A lone aspartate stands out in a binding site made mostly of hydrophobic and small polar residues. It belongs to the target, a bacterial CASTOR ACT domain-containing protein, and lies near an exposed strand edge and the start of a helix.

Target sequence: MPLMNEISPALRKTINSSPFVLHPQRYTILQVQKCSNPQPHFLVTHEAEEVTVITTEKQRGLLQSDILQEQAWFQLIEFKMSTPFETPGFLAAIASKLASRHLNILLVSTFSKDWLLLKEENLEAGLSGLHELGFQAVSS

The starting design was a minibinder of 67 residues: SPFSVPDKRIEIRPGGSVRISLDPAGNVQAIVNLRQAKTDEEAVAHVRRVLRRFDVDPDTVEIVPVS

This is the structural model for those sequences.
């Protein structure tokens, strides 16, 4: 499995200045029939035939009767980037490192931030991979 | 880049979001929020930016707005 390991000087600088926060809650990924109130949830997407919700264990109960499928449990990592969100290769570096450790991942790119969901059982390996890339953890 | 979009085609719906698989097995996925895009062109541009962040050449992927 040949993975790209080159990191440009600009990308190296971005990684070194983009600490991450590990959020303490357990997260789940739900396919639901509907979600009328998106406010308590981390992410709600409306796709052609389905609604996907990413939310915490505590907030999951609001959707209980509408759940069609579920993948649980995950940990959410937030990258606190100090540079423009358009740095080329940022997601590729993260994904390549974690894929080299055979970890399933979901990356979320919102307007100005990137987020990573790791299965709970993969958290230690995922954090080790992020530290090997040069990311630093910080407290929320 | 070890990442590629299956079928080299992504269909997008303005005002929604899109889930993109970045490998054939689906082990690496990304969700791209397109709700702030006011036009099809803005939505396509955002998806192209995300592809570049994965080191995927956006010109190798057909990005198609659908209604």
């Amino acid at each position: 499995m040949p993975l790209m390991n080159e990191i440009s000087p600009a990308l190296r600088k971005t990684i070194n200045s983009s600490p991450f926060v590990l959020h303490p809650q357990r997260y789940t990924i739900l396919q639901v029939q509907k979600c009328s109130n998106p406010q308590p949830h981390f992410l709600v997407t409306h796709e052609a035939e389905e609604v996907t919700v990413i939310t915490t264990e505590k907030q999951r109960g609001l959707l209980q009767s509408d759940i069609l499928q579920e993948q649980a449990w995950f940990q959410l990592i937030e990258f606190k980037m100090s540079t423009p969100f358009e740095t080329p290769g940022f997601l590729a570096a993260i994904a390549s490192k974690l894929a080299s450790r055979h970890l399933n991942i979901l990356l979320v790119s919102t307007f100005s931030k990137d987020w990573l969901l790791l299965k709970e059982e993969n958290l230690e390996a995922g954090l080790s991979g992020l530290h090997e890339l040069g990311f630093q953890a910080v407290s929320s | 880049s070890p990442f590629s979009v299956p079928d080299k085609r992504i269909e997008i719906r303005p005002g929604g979001s899109v889930r993109i698989s970045l490998d054939p097995a689906g082990n690496v996925q990304a969700i791209v929020n397109l709700r702030q895009a006011k036009t099809d062109e803005e939505a396509v541009a955002h998806v192209r930016r995300v592809l570049r962040r994965f080191d995927v050449d956006p010109d190798t992927v057909e990005i198609v707005p659908v209604s």

The binder's third strand paired with target Ile105, Leu107 and Ser109, while the end of its helix met the target's Phe85 to Ala92 stretch and that aspartate, Asp114. All structures and binding outcomes here were computed, and none was measured in an experiment.

## Round 1: Position 33

The first substitution was asparagine 33 to valine, in the binder's third strand, where the asparagine only grazed target Ser109. It was predicted to stabilize the complex greatly and became the running best.

Val33 formed a backbone hydrogen bond with target Ser109 and packed against target Thr110. Valine favors strand geometry more than asparagine does, which probably helped extend the pairing.

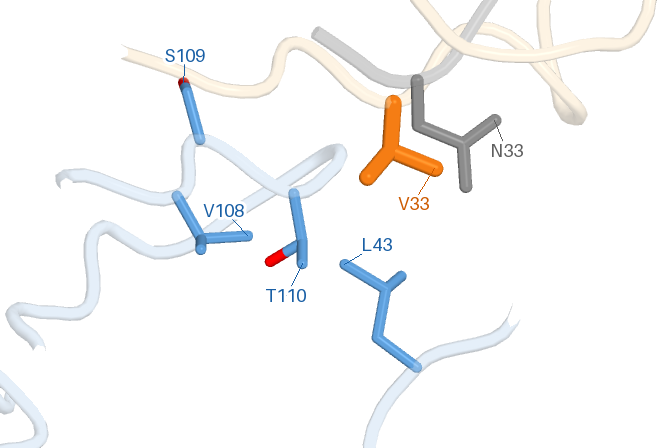
Asparagine 33 to valine near target Leu43, Val108, Ser109 and Thr110, with the old side chain gray, the new one orange and target residues blue. In every panel, a dashed line is a polar contact in that particular model; the text goes by what most predictions agree on, which may be fewer bonds.

## Round 2: Positions 29 and 30

In the same strand, glutamine 29 to glutamate came with alanine 30 to valine. The glutamine's backbone had bonded to target Ile105 and Leu107, and the alanine had rested on Leu107. The variant was expected to be a stronger binder, so both substitutions were kept.

The new residues had the same partners as the old. Valine may have stiffened the strand or fitted the leucine more snugly, but neither substitution was tested alone.

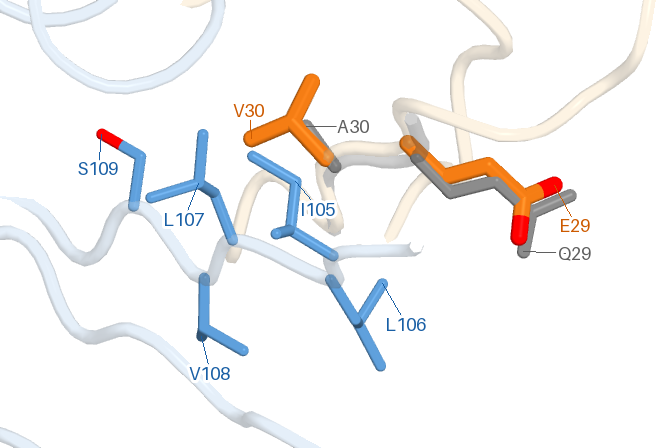
Glutamine 29 to glutamate and alanine 30 to valine beside target Ile105 through Ser109.

## Round 3: Position 37

Alanine 37 to tyrosine changed a binder loop residue that brushed target Phe111. This was predicted to destabilize the complex and was dropped.

The tyrosine made no more than glancing contact, and binder His46 lost its packing against target Phe111. The added ring may have disturbed the phenylalanine's surroundings.

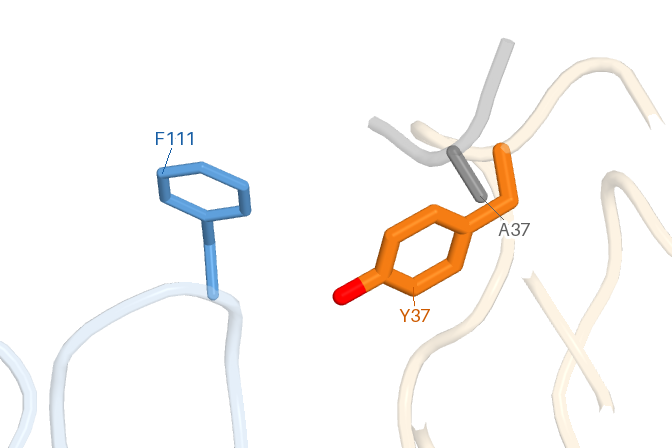
Alanine 37 to tyrosine beside target Phe111.

## Round 4: Position 53

Next came arginine 53 to tyrosine, at the end of the binder's helix. The arginine had formed a salt bridge with target Asp114, packed against Glu86, Phe90 and Leu91, and made backbone hydrogen bonds to Gly89 through Ala92. A much weaker binder was expected, and the arginine stayed.

Tyrosine kept those backbone bonds and found contacts along target Phe85 to Thr87. However, the salt bridge disappeared, as did binder His46's contact with target Phe111. A neutral ring apparently could not replace the charge pairing.

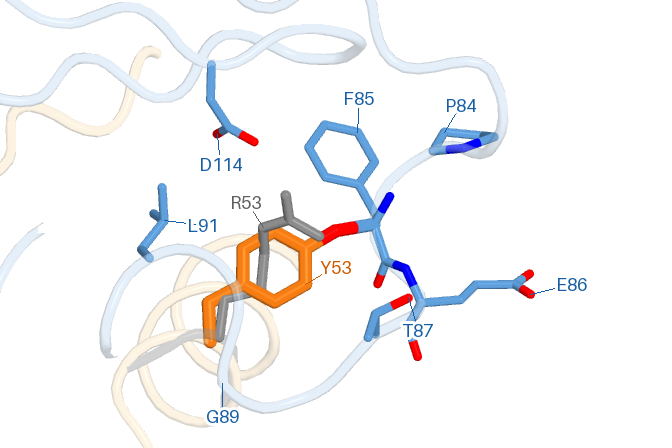
Arginine 53 to tyrosine among target Phe85, Glu86, Thr87, Leu91 and Asp114.

## Round 5: Position 50

Valine 50 to histidine altered a helix residue that lay against target Ser109. The prediction was a strongly destabilized complex, so it was discarded.

Histidine hydrogen-bonded to the serine, and binder Phe54 reached target Ala95. But binder Arg52 and Arg53 lost their backbone bonds to target Gly89, and binder His46 came away from target Phe111. The larger, more polar side chain probably nudged the helix out of place.

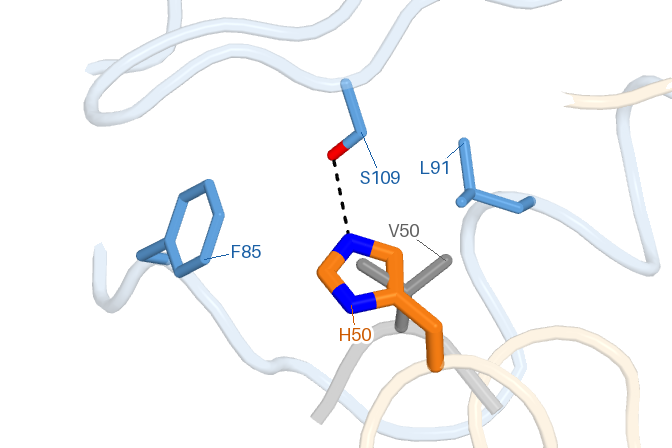
Valine 50 to histidine near target Phe85, Leu91 and Ser109.

## Round 6: Position 13

Arginine 13 to histidine replaced a binder loop residue that leaned on target Ala48. Predicted stability was essentially unchanged, and the running best stood.

Histidine made no lasting contact with the target, suggesting that the arginine's contact had been worth little.

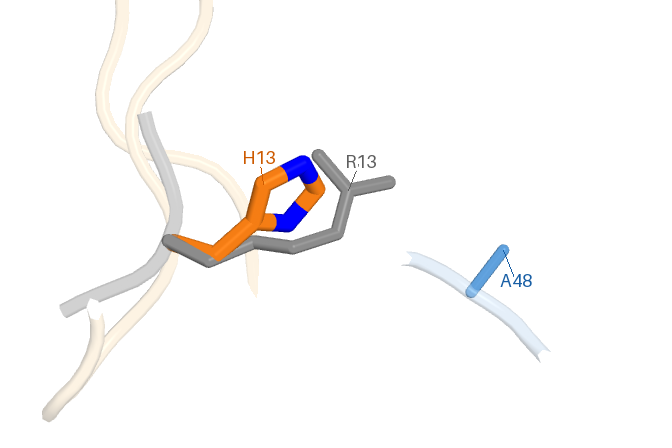
Arginine 13 to histidine near target Ala48.

## Round 7: Position 19

In the binder's second strand, arginine 19 to alanine removed a side chain that skimmed target Glu47 and Leu106. The variant was expected to bind about as well as the running best and was not adopted.

Alanine had no persistent target contact, while binder Val28 picked up target Ala95. Although the arginine lay near a glutamate, it had formed no steady salt bridge, which may explain why it was dispensable.

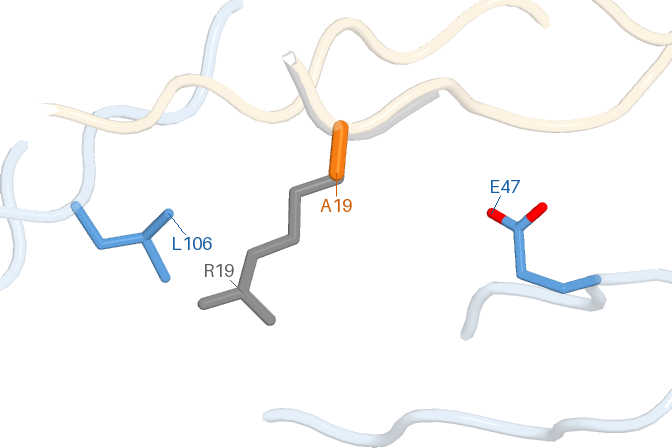
Arginine 19 to alanine near target Glu47 and Leu106.

## Round 8: Position 13 with alanine

Arginine 13 to alanine revisited the binder residue resting on target Ala48. The complex was predicted to be about equally stable, and the running best was retained.

The contact vanished, as it had with histidine. Both results suggest that this position was peripheral to binding.

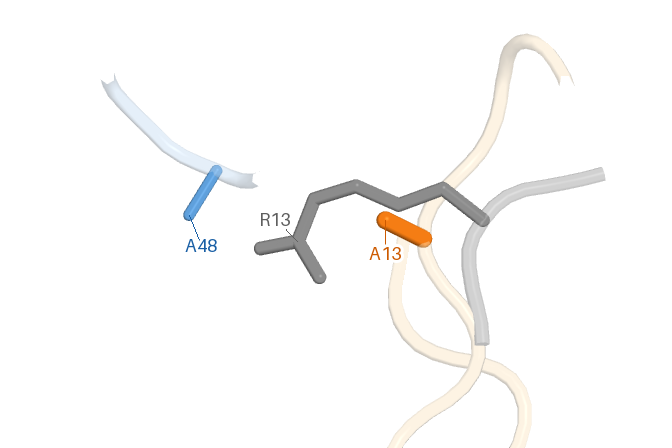
Arginine 13 to alanine near target Ala48.

## Round 9: Positions 29 and 54

Glutamate 29 to threonine was paired with phenylalanine 54 to arginine. The glutamate's backbone had bonded to target Ile105 and Leu107, while the helix phenylalanine had packed against target Leu91 and Leu107. This design was expected to be a far weaker binder and was set aside.

No reliable bound arrangement emerged. Placing a charge against leucines is a plausible cause, although the threonine may have contributed.

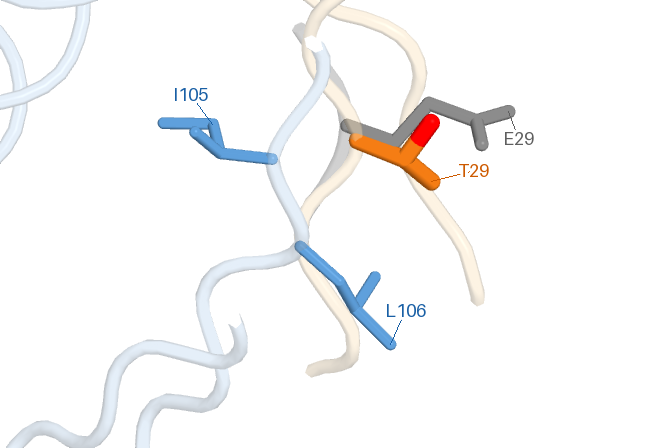
Glutamate 29 to threonine beside target Ile105 and Leu106.

## Round 10: Positions 52 and 55

Arginine 52 to histidine and aspartate 55 to glutamate changed the end of the binder's helix and the following loop. Both original residues had hydrogen-bonded to the backbone of target Gly89, and the aspartate had also touched target Ala92. Together the substitutions were predicted to destabilize the complex, and neither was kept.

His52 touched target Pro88 and Glu55 touched target Gly89 and Ala92, but the hydrogen bonds were gone. Binder Arg35 gained a bond to the backbone of target Val44, while binder His46 lost target Phe111. The Gly89 bonds may depend on precise geometry, though the substitutions' effects could not be separated.

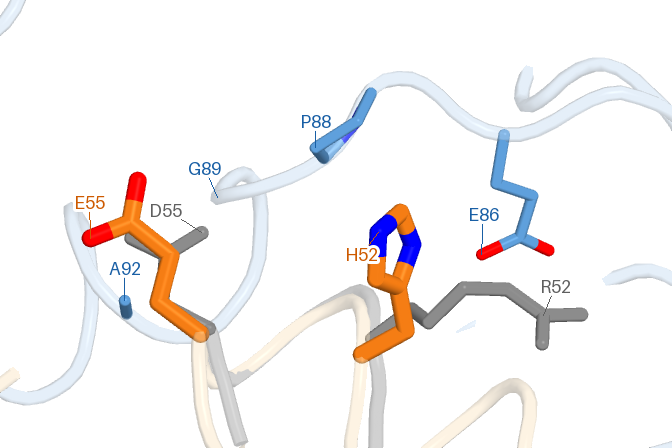
Arginine 52 to histidine and aspartate 55 to glutamate near target Glu86, Pro88, Gly89 and Ala92.

## Round 11: Position 56

Valine 56 to isoleucine added a carbon to a binder loop residue with no regular target contact. The substitution was predicted to stabilize the complex, giving a new running best.

Isoleucine also stayed clear of the target, so its contacts did not explain the gain. Better packing within the binder is one possibility.

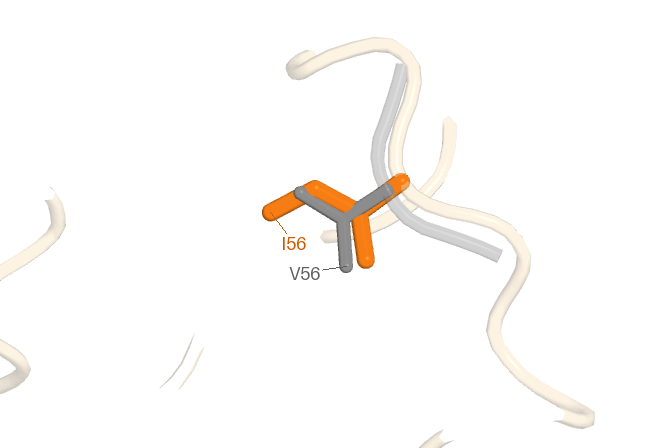
Valine 56 to isoleucine, with no target residue close enough to be drawn.

## Round 12: Position 32

Back in the third strand, valine 32 to threonine changed a binder residue that lightly touched target Ser109. Despite the similar shapes, the variant was expected to be a much weaker binder and was rejected.

Threonine hydrogen-bonded to the backbone of target Ser109. Meanwhile, binder Glu42 and His46 lost target Phe111, and His46 lost its bond to the backbone of target Thr110. The valine may have provided hydrophobic support that held the binder's helix in position.

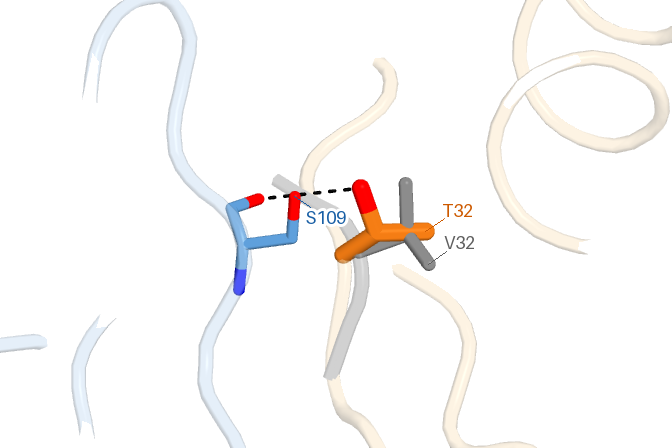
Valine 32 to threonine beside target Ser109.

## Round 13: Position 28

Valine 28 to phenylalanine enlarged a binder strand residue that sat against target Ile105. A large destabilization of the complex was predicted, so the valine remained.

The ring touched target Ala99 as well as Ile105, but binder Glu29 lost its backbone bond to Ile105. Farther away, binder Glu42 lost target Phe111 and binder His46 lost its bond to target Thr110. The extra bulk probably pried at the paired strands.

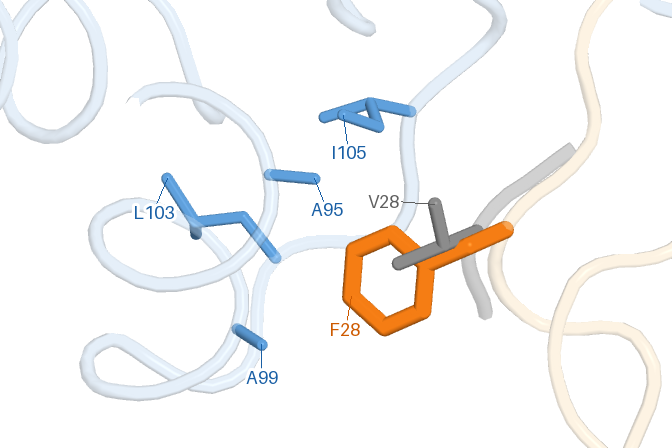
Valine 28 to phenylalanine among target Ala95, Ala99, Leu103 and Ile105.

## Round 14: Positions 3 and 31

Phenylalanine 3 to histidine accompanied isoleucine 31 to valine. The binder's loop phenylalanine had covered target Ala92, Ala95 and Ser96. The strand isoleucine had packed against target Leu43 and Leu106, with backbone bonds to Leu107 and Ser109. The pair was expected to give a far weaker binder and went no further.

His3 had no stable target contact, Val31 kept only its backbone bonds, and binder Glu42 lost target Phe111. Reduced hydrophobic packing was the likely cost, though each substitution's share was unknown.

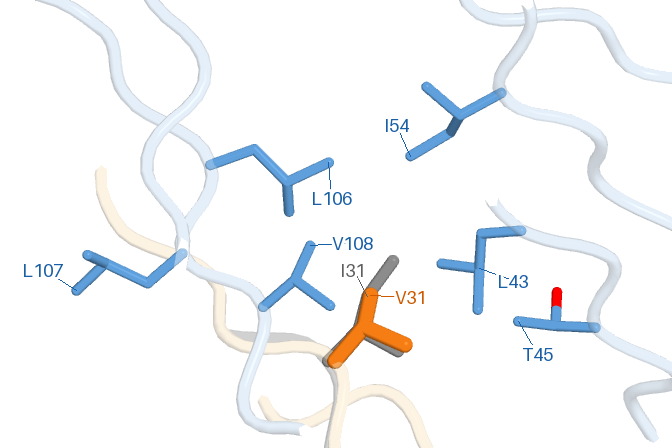
Isoleucine 31 to valine near target Leu43, Thr45, Ile54 and Leu106 through Val108.

## Round 15: Positions 28 and 32

Valine 28 to glycine and valine 32 to serine both fell in the binder's third strand, where the valines had respectively packed against target Ile105 and grazed target Ser109. The complex was predicted to be severely destabilized, and both were discarded.

The variant had no dependable docked structure. Glycine and serine offer less hydrophobic surface and favor strands less than valine, so either or both may have loosened this edge.

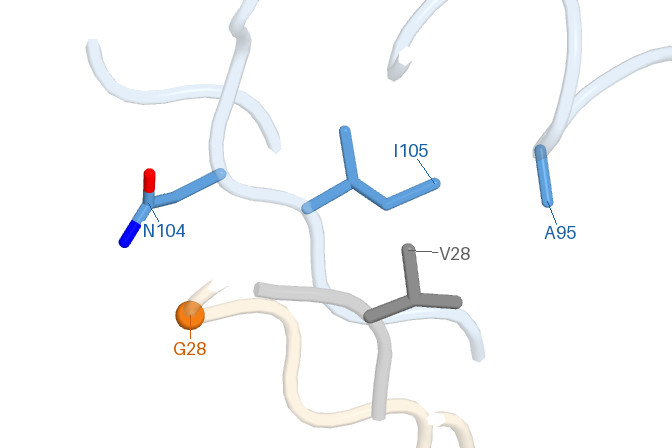
Valine 28 to glycine near target Ala95, Asn104 and Ile105, with the variant laid onto the earlier design's pose.

## Round 16: Position 36

Glutamine 36 to glycine removed a binder loop side chain that lay against target Phe111. The variant was expected to be neither a stronger nor a weaker binder, and the glutamine was retained.

Glycine only brushed the phenylalanine, and binder Val28 gained contact with target Ala95. The glutamine's packing apparently added little.

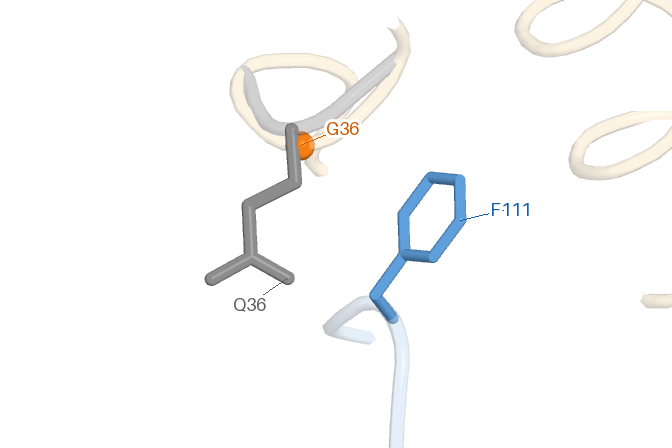
Glutamine 36 to glycine beside target Phe111.

## The resulting design

The best design came from round 11 and carried Glu29, Val30, Val33 and Ile56. It was expected to be a much stronger binder than the start, with a confidently predicted interface.

Final sequence: SPFSVPDKRIEIRPGGSVRISLDPAGNVEVIVVLRQAKTDEEAVAHVRRVLRRFDIDPDTVEIVPVS

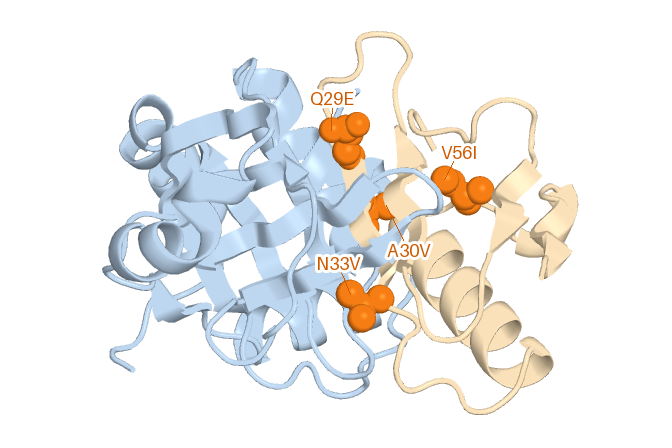
The final complex, with the target pale blue, the binder pale orange and side chains that differ from the start as orange spheres.

## What this target wants

The predictions favor a binder strand paired along target Ile105 to Ser109, with compact hydrophobic side chains. Valine suited binder positions 28, 32 and 33. On evidence from paired substitutions, the predictions also favor valine at 30, isoleucine at 31 and phenylalanines at 3 and 54, all facing largely nonpolar surface.

In the binder's helix, they favor a small hydrophobic residue at 50 and arginine at 53 to pair with target Asp114. Arg52 and Asp55 bonding to target Gly89 appear worth preserving, as does His46 against target Phe111, a contact lost in several designs predicted to be weaker. Isoleucine was preferred at binder position 56, while positions 13, 19 and 36 tolerated smaller residues.

The predictions argue against bulky rings at binder positions 28, 37 and 50, polar residues at 32, and giving up the charge at 53. A new hydrogen bond or contact repeatedly failed to compensate when existing ones were lost.